User: The target is an SCP2 domain-containing protein from Myxococcus.

Target sequence: MSNTLATITPEHWARILSTVFGQVSQEPLCRPILASIGRIRFQLLLKDRPELSYWEEYLGDKVVPHLGIAEEFHVQAETTFAVFTGTLLRTLSLMEAAADEAYEIRGDTEALMRCANLLPYVMVTFSRVVGTELPPEQERRS

Starting nanobody sequence: DVQLQASGGGSVQAGGSLRLSCVASQNILQFSLLGWYRQVPGSQRERVALIGLNDILYAGSVEGRFTISRDNAKNSIYLQMNNLKPEDSAVYYCRAKGNDSYWGQGTQVTVSS

Computed backbone of the complex, before any changes:
Amino acid sequence: MSNTLATITPEHWARILSTVFGQVSQEPLCRPILASIGRIRFQLLLKDRPELSYWEEYLGDKVVPHLGIAEEFHVQAETTFAVFTGTLLRTLSLMEAAADEAYEIRGDTEALMRCANLLPYVMVTFSRVVGTELPPEQERRS
Amino acid sequence: DVQLQASGGGSVQAGGSLRLSCVASQNILQFSLLGWYRQVPGSQRERVALIGLNDILYAGSVEGRFTISRDNAKNSIYLQMNNLKPEDSAVYYCRAKGNDSYWGQGTQVTVSS
């Protein structure tokens, strides 16, 4: 049971990820973006909360999150949980975080750039889902 | 290895303009971040302008005066600098970041009052 992102359990985190990527996969505007990304395994390594690390399986028509570490990946981004969630909530600038080496990227950076086209939809959906699932007073103000 | 060649610096009076160029030895589409930094002797290198896939970011001190751009066919990025001020005087370095960061050798910009 979790009251904030900072205290989220792996089980609750997995449910949030499943809800977010499920909704993104069903969004008609995301369909051509997912097709252009194709088949990619994108791993998010969360070095301060390794139990929350996960990978995104892009299948051409949908994206499926998997809690844990993939045996193989095309591209990996490594960061902290606070930077990752701050980026998705847009409380931190992704470009500044990248420039300041807050993300370590390994692998196929051209694949990463294709996945980045989905990111605005992921950010909006993540913010909405977190606001519903973890609604402390500060997170619910407009 | 990736090599970056910066050029276009020089001396100019305050209010003037310069255009910096940076040519990469490899395809710049492989880089998630390209940009310009500057350094005054005795100080840390500071961010001036960054360009990514869909975003551009400027330091507050240069916003509205400087414009970063890229030409993928020429493997180049540019910095158009207008309304230059003495505090813009520095060595300007281009950066290309993918898995690692690569830096140009720098080009001096000197703005006299």
């Amino acid at each position: 049971m979790s009251n904030t992102l900072a205290t989220i359990t792996p089980e609750h985190w997995a449910r949030i990820l499943s809800t977010v990527f499920g909704q993104v996969s069903q969004e008609p505007l995301c369909r051509p973006i997912l097709a252009s990304i194709g088949r990619i395994r994108f791993q998010l390594l969360l070095k301060d909360r390794p139990e929350l690390s996960y990978w995104e399986e892009y299948l051409g028509d949908k994206v499926v999150p998997h809690l844990g570490i993939a045996e193989e990946f095309h591209v990996q981004a490594e960061t902290t949980f606070a930077v990752f969630t701050g980026t998705l909530l847009r409380t931190l600038s992704l470009m500044e975080a990248a420039a300041d080496e807050a993300y370590e990227i390994r692998g196929d950076t051209e694949a990463l750039m294709r996945c980045a086209n989905l990111l605005p939809y992921v950010m909006v959906t993540f913010s909405r889902v977190v606001g519903t699932e973890l609604p402390p007073e500060q997170e619910r103000r407009s | 290895d990736v090599q970056l060649q910066a050029s276009g610096g020089g001396s100019v009076q305050a209010g003037g303009s310069l255009r910096l160029s940076c040519v990469a030895s490899q395809n710049i589409l492989q880089f998630s971040l390209l940009g310009w930094y500057r350094q005054v002797p005795g100080s840390q290198r500071e961010r001036v302008a960054l360009i990514g896939l869909n975003d551009i970011l400027y330091a507050g001190s240069v916003e509205g005066r400087f414009t970063i751009s890229r030409d993928n066919a020429k493997n180049s990025i540019y910095l158009q600098m207008n309304n230059l001020k003495p505090e813009d005087s520095a060595v300007y370095y281009c950066r290309a970041k993918g898995n690692d960061s690569y830096w140009g050798q720098g080009t001096q910009v000197t703005v006299s009052s």

Reply: All structures and binding outcomes here are computed predictions, not experimental measurements.

User: The first mutant carries L53->M in the binder's CDR2, where leucine rests against target M113 and A116. What happens?

Reply: Predicted binding is essentially unchanged, so the starting design remains the current lead. Methionine keeps those contacts and adds target L112. The two similarly sized hydrophobic side chains probably serve this helical patch about equally well.

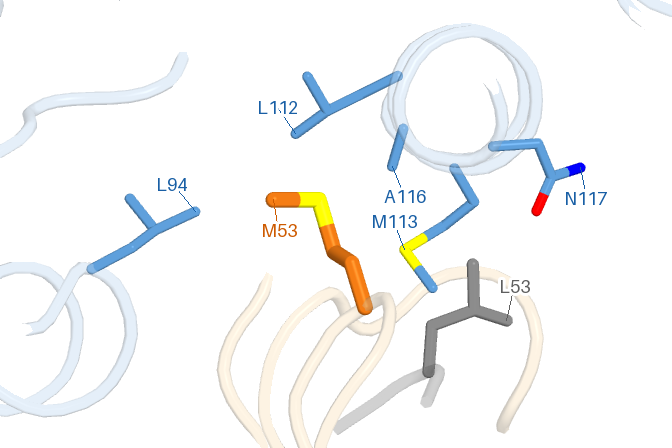
L53->M, with the old side chain gray, the new one orange and target L94, L112, M113, A116 and N117 blue. Dashes in these pictures mark polar contacts in a single prediction; a bond that most other predictions lack is treated as absent in the text.

User: Nearby, binder D55 lies against target M95. What does D55->N do?

Reply: The modelled interface deteriorates, and aspartate stays. Asparagine has nearly the same shape, so the negative charge may matter, but the mutant cannot be placed reliably enough for contacts to explain the result.

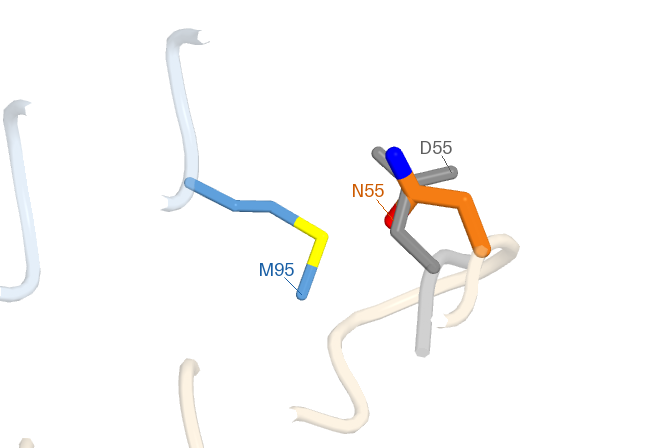
D55->N beside target M95.

User: In CDR3, binder R95 forms a salt bridge with target E101 and a hydrogen bond to the backbone of A99. How does R95->Y fare?

Reply: The modelled interaction is about as strong as before, and arginine is kept. Tyrosine only grazes target A98, A99 and E101. Binder L33 gains contact with target A98, while binder L50 loses target M95. Arginine's polar bonds appear dispensable or compensated.

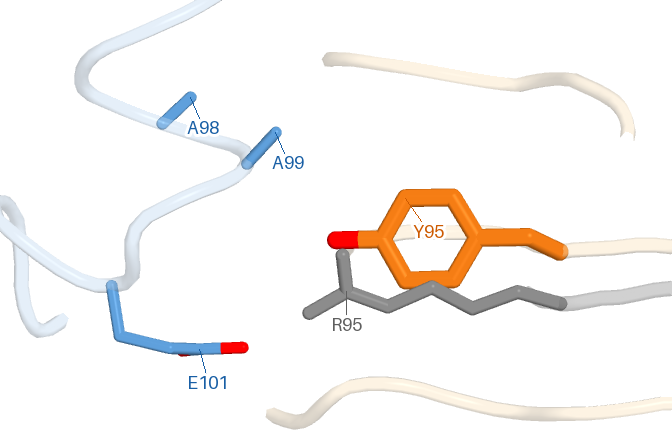
R95->Y near target A98, A99 and E101.

User: What about S32->F in the binder's CDR1? The serine only brushes target M113.

Reply: The modelled interface improves, making this mutant the current lead. Phenylalanine settles against target A98, I105 and L112, although binder S101 loses its hydrogen bond to target E101. The ring probably covers hydrophobic surface that the small, polar serine leaves exposed.

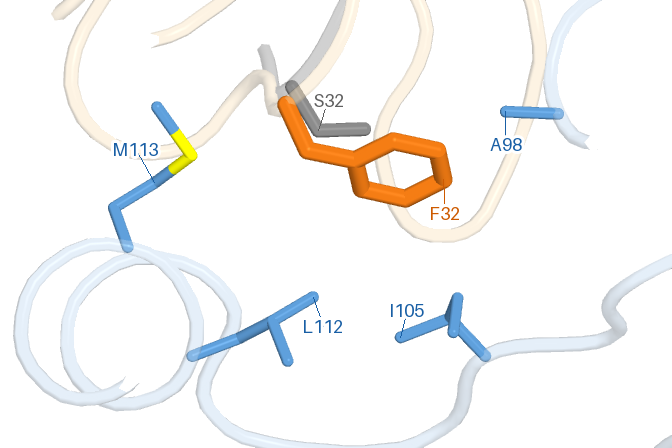
S32->F among target A98, I105, L112 and M113.

User: With F32 in place, what follows from N54->D? This CDR2 asparagine lightly touches target A116, N117 and P120.

Reply: Predicted binding stays about level, so the replacement is not carried forward. Aspartate finds no lasting partner on the target, which suggests its charge has little to offer here. Elsewhere, binder R95 gains packing against target A99, and binder N27 loses a hydrogen bond to target E110.

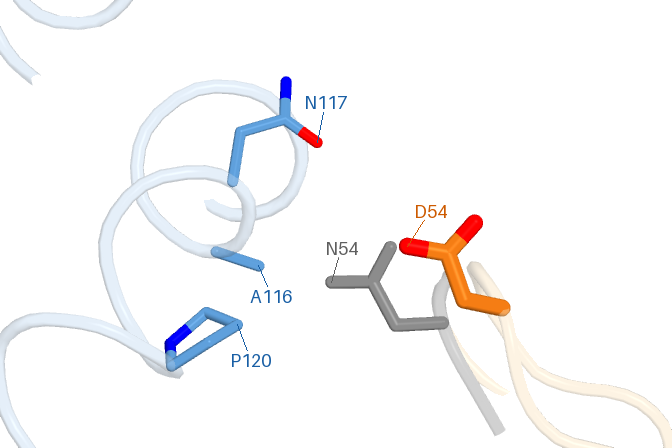
N54->D with target A116, N117 and P120.

User: Binder N99, in CDR3, hydrogen-bonds to the backbone of target G107. What is the effect of N99->W?

Reply: The modelled interaction gets much weaker, and the current lead stands. Tryptophan keeps that bond, adds one to target T109, and lies along I105 through T109 and L112. However, the binder's CDR1 suffers: N27 and Q30 lose their hydrogen bonds to target E110 and T109, and F32 loses target A98. The bulky ring may win its contacts by displacing the neighboring loop.

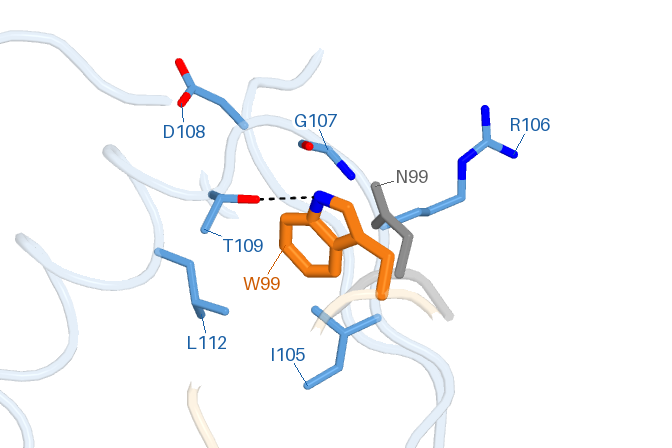
N99->W alongside target I105 through T109 and L112.

User: In the current lead, binder L53 contacts target M113, A116 and N117. How about L53->W?

Reply: Predicted binding is improved, and W53 joins F32 in the current lead. Tryptophan retains target M113 and A116 and reaches L94 instead of N117. Binder F32, R95 and K97 gain packing against target M113, A99 and A98, respectively, though binder N27 loses its bond to target E110. Since methionine makes no real difference here, a broad, rigid ring may be what fills this hydrophobic patch.

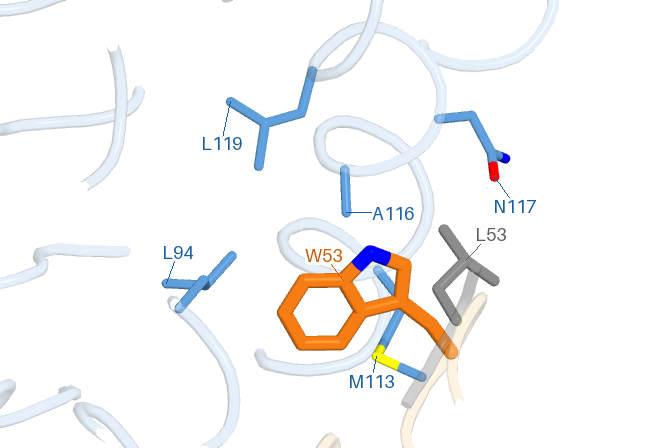
L53->W with target L94, M113, A116, N117 and L119.

User: Binder L29, in CDR1, skims target E110 and M113. What does L29->W bring?

Reply: The modelled interface holds steady, and the replacement is left out. Tryptophan leans on target E110, binder W53 picks up target N117, and binder L57 loses target M95. A ring probably gains less against a charged glutamate than against a hydrophobic patch.

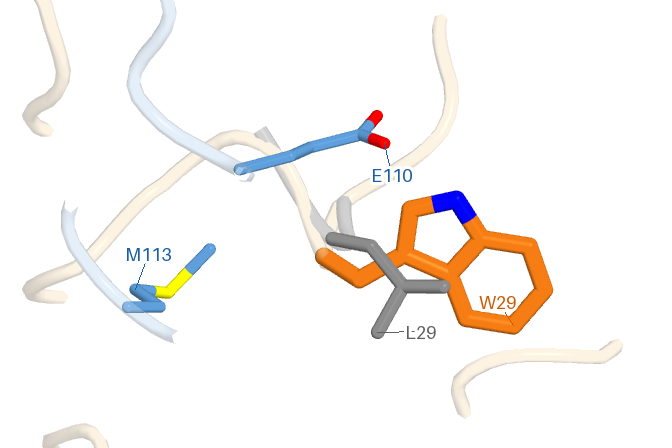
L29->W near target E110 and M113.

User: Binder N99 now rests on target R106 while bonding to the G107 backbone. What happens with N99->Y?

Reply: Predicted binding is reduced, so asparagine remains. Tyrosine preserves the backbone bond and contacts target I105, R106 and G107, but binder F32 loses target M113 and binder L33 loses target M95. As with tryptophan, an aromatic ring here seems to disturb CDR1.

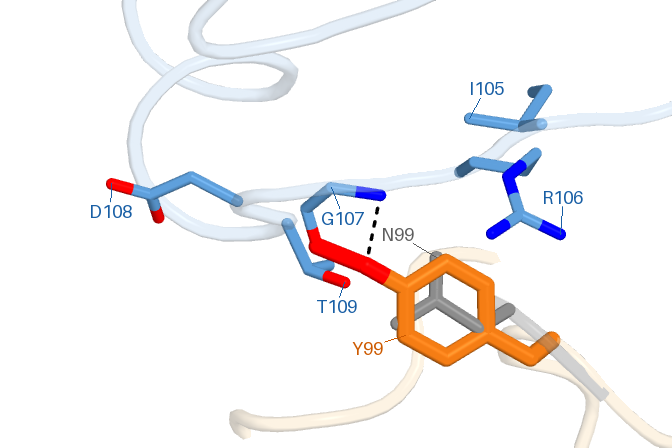
N99->Y alongside target I105 through T109.

User: And S101->Q in CDR3? Binder S101 now makes only a glancing contact with target E101.

Reply: There is no appreciable change in predicted binding, and serine stays. Glutamine is just as marginal against target E101. Target L112 trades contact with binder F32 for W53, and binder K97 stops packing against target A98 and E101. These shifts apparently add up to little.

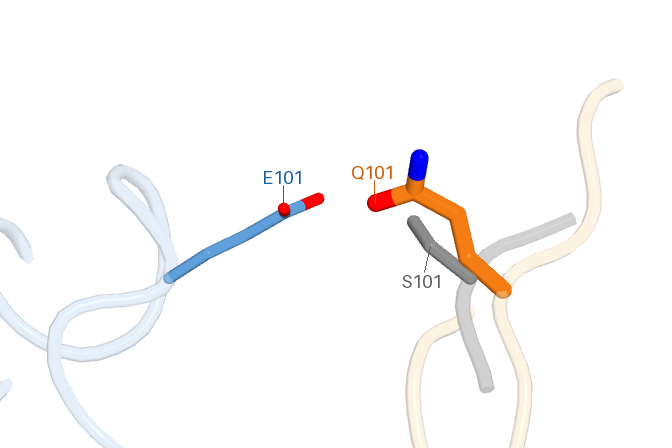
Binder S101->Q beside target E101.

User: What if that same serine, at the fringe of target E101, undergoes S101->H?

Reply: The modelled interaction gets weaker, and the mutant is set aside. Histidine both touches and hydrogen-bonds to target E101, and binder R47 gains target A99. Binder K97 loses the same packing as with glutamine, so that alone is an unlikely cause. Binder R95 also stops packing against target A99, hinting that the rigid ring crowds its neighbors.

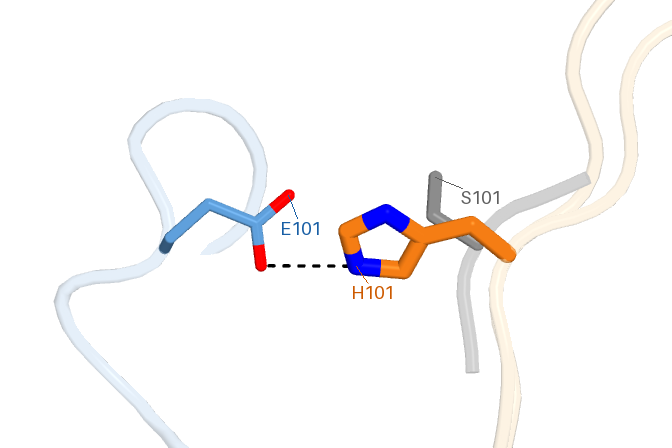
Binder S101->H beside target E101.

User: How does N99->V turn out, given the binder asparagine's contact with target R106 and bond to the G107 backbone?

Reply: It leaves predicted binding much the same and is not adopted. Valine only brushes target I105, R106, G107 and T109, without the hydrogen bond. Both aromatic mutants keep that bond yet fare worse, so modest size seems to matter more than the bond.

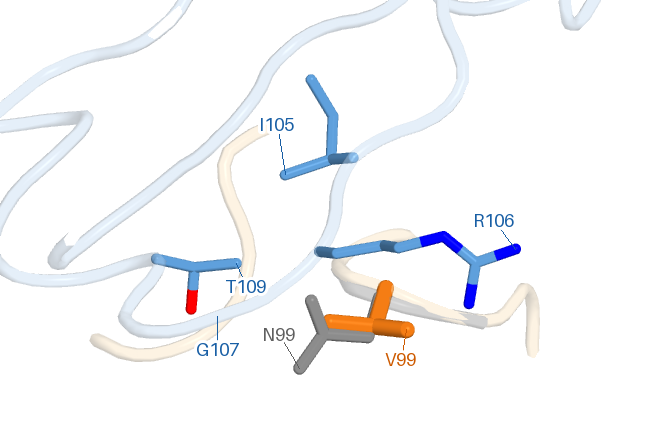
N99->V near target I105, R106, G107 and T109.

User: Binder F31, in CDR1, hardly reaches target M113. What comes of F31->H?

Reply: The modelled interface deteriorates, so phenylalanine is retained. Histidine contacts target E110, and binder L50 and W53 gain target A99 and A98, respectively. However, binder Q30 loses its backbone bond to target T109, and binder F32 comes off target I105 and L112. F31 may support the loop shape that positions these neighbors.

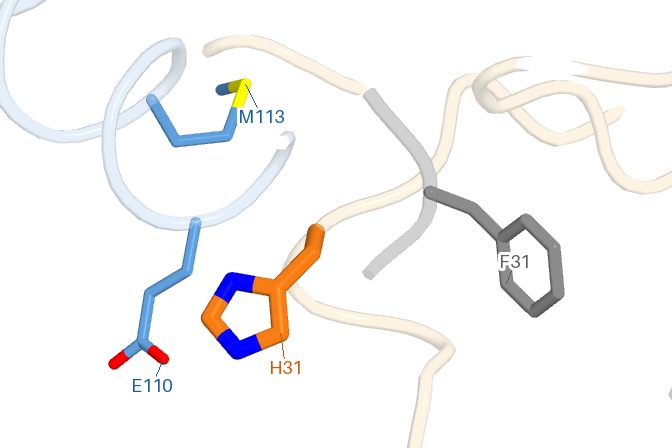
F31->H with target E110 and M113.

User: What about G98->M? This CDR3 glycine sits just within reach of target I105 and T109.

Reply: Predicted binding is reduced, and glycine stays. Methionine makes no consistent target contact, while binder K97 loses packing against target E101 and binder N99 loses its bond to target G107. The loop may need glycine's small size or backbone freedom.

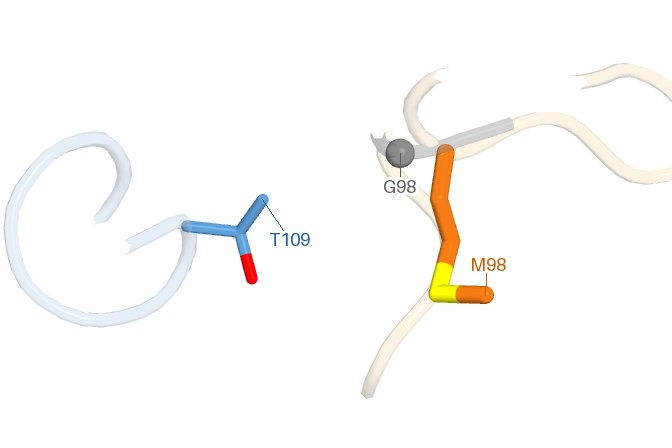
G98->M near target T109.

User: Binder R95 now lies against target A99, bonds to its backbone and pairs with E101. What does R95->W do?

Reply: The modelled interaction is roughly unchanged, so arginine remains. Tryptophan still rests on target A99 but lacks the polar bonds, and target A98 exchanges binder K97 for L33. Together with the tyrosine mutant, this suggests the salt bridge is not essential.

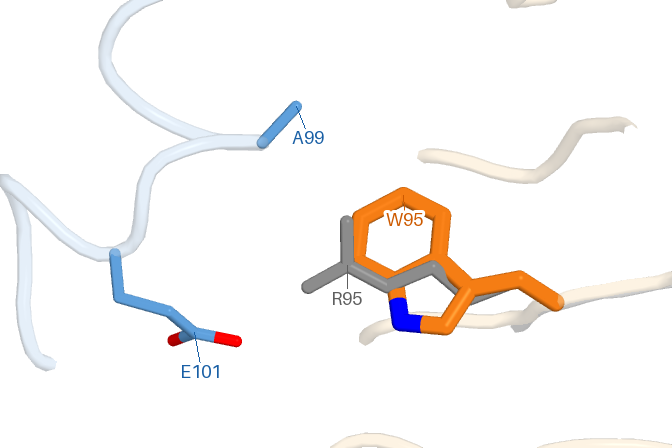
R95->W beside target A99 and E101.

User: Binder L29 still only skims target E110 and M113. How does L29->R fare?

Reply: The modelled interaction gets stronger, and this mutant becomes the current lead. Arginine touches the same residues just as lightly, so contacts do not explain the gain. Longer-range attraction to target E110 is one possibility, consistent with uncharged tryptophan making no difference.

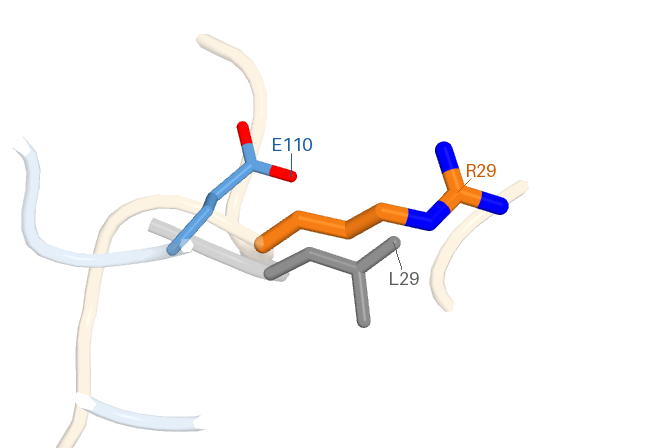
L29->R near target E110.

User: Which design is best overall, and what does this target want from a binder?

Reply: The best combines S32->F, L53->W and L29->R. Its predicted binding is greatly improved over the start, and its interface is modelled with confidence.

Final sequence: DVQLQASGGGSVQAGGSLRLSCVASQNIRQFFLLGWYRQVPGSQRERVALIGWNDILYAGSVEGRFTISRDNAKNSIYLQMNNLKPEDSAVYYCRAKGNDSYWGQGTQVTVSS

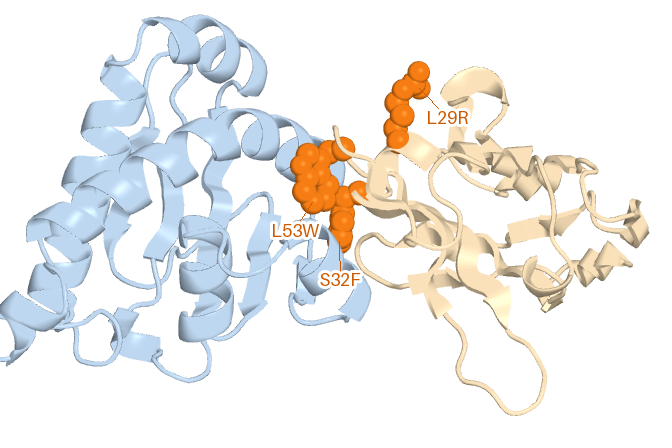
The final complex, with the target pale blue, the binder pale orange and the side chains that differ from the start as orange spheres.

The predictions favor large aromatics where they meet hydrophobic surface: binder F32 against target I105, T109, L112 and M113, and binder W53 against target L94, M113 and A116. Binder L33, L50 and L57 add nonpolar cover around target M95, alongside binder D55, where aspartate is preferred to asparagine.

Positive side chains complement the target's acidic ones. Framework R47 pairs with target E96 and D100, and binder R95 and K97 with target E101, although binder position 95 also tolerates aromatics. Arginine is favored at binder position 29 despite little direct contact. Hydrogen bonds link the binder's Q30 backbone to target T109, and binder N99 to the target's G107 backbone.

In the binder, the predictions favor keeping F31, G98 and a compact residue at 99, and avoiding histidine at 101 or bulky rings at 99. A replacement that gains contacts of its own can still weaken the modelled interface, apparently by unsettling its neighbors.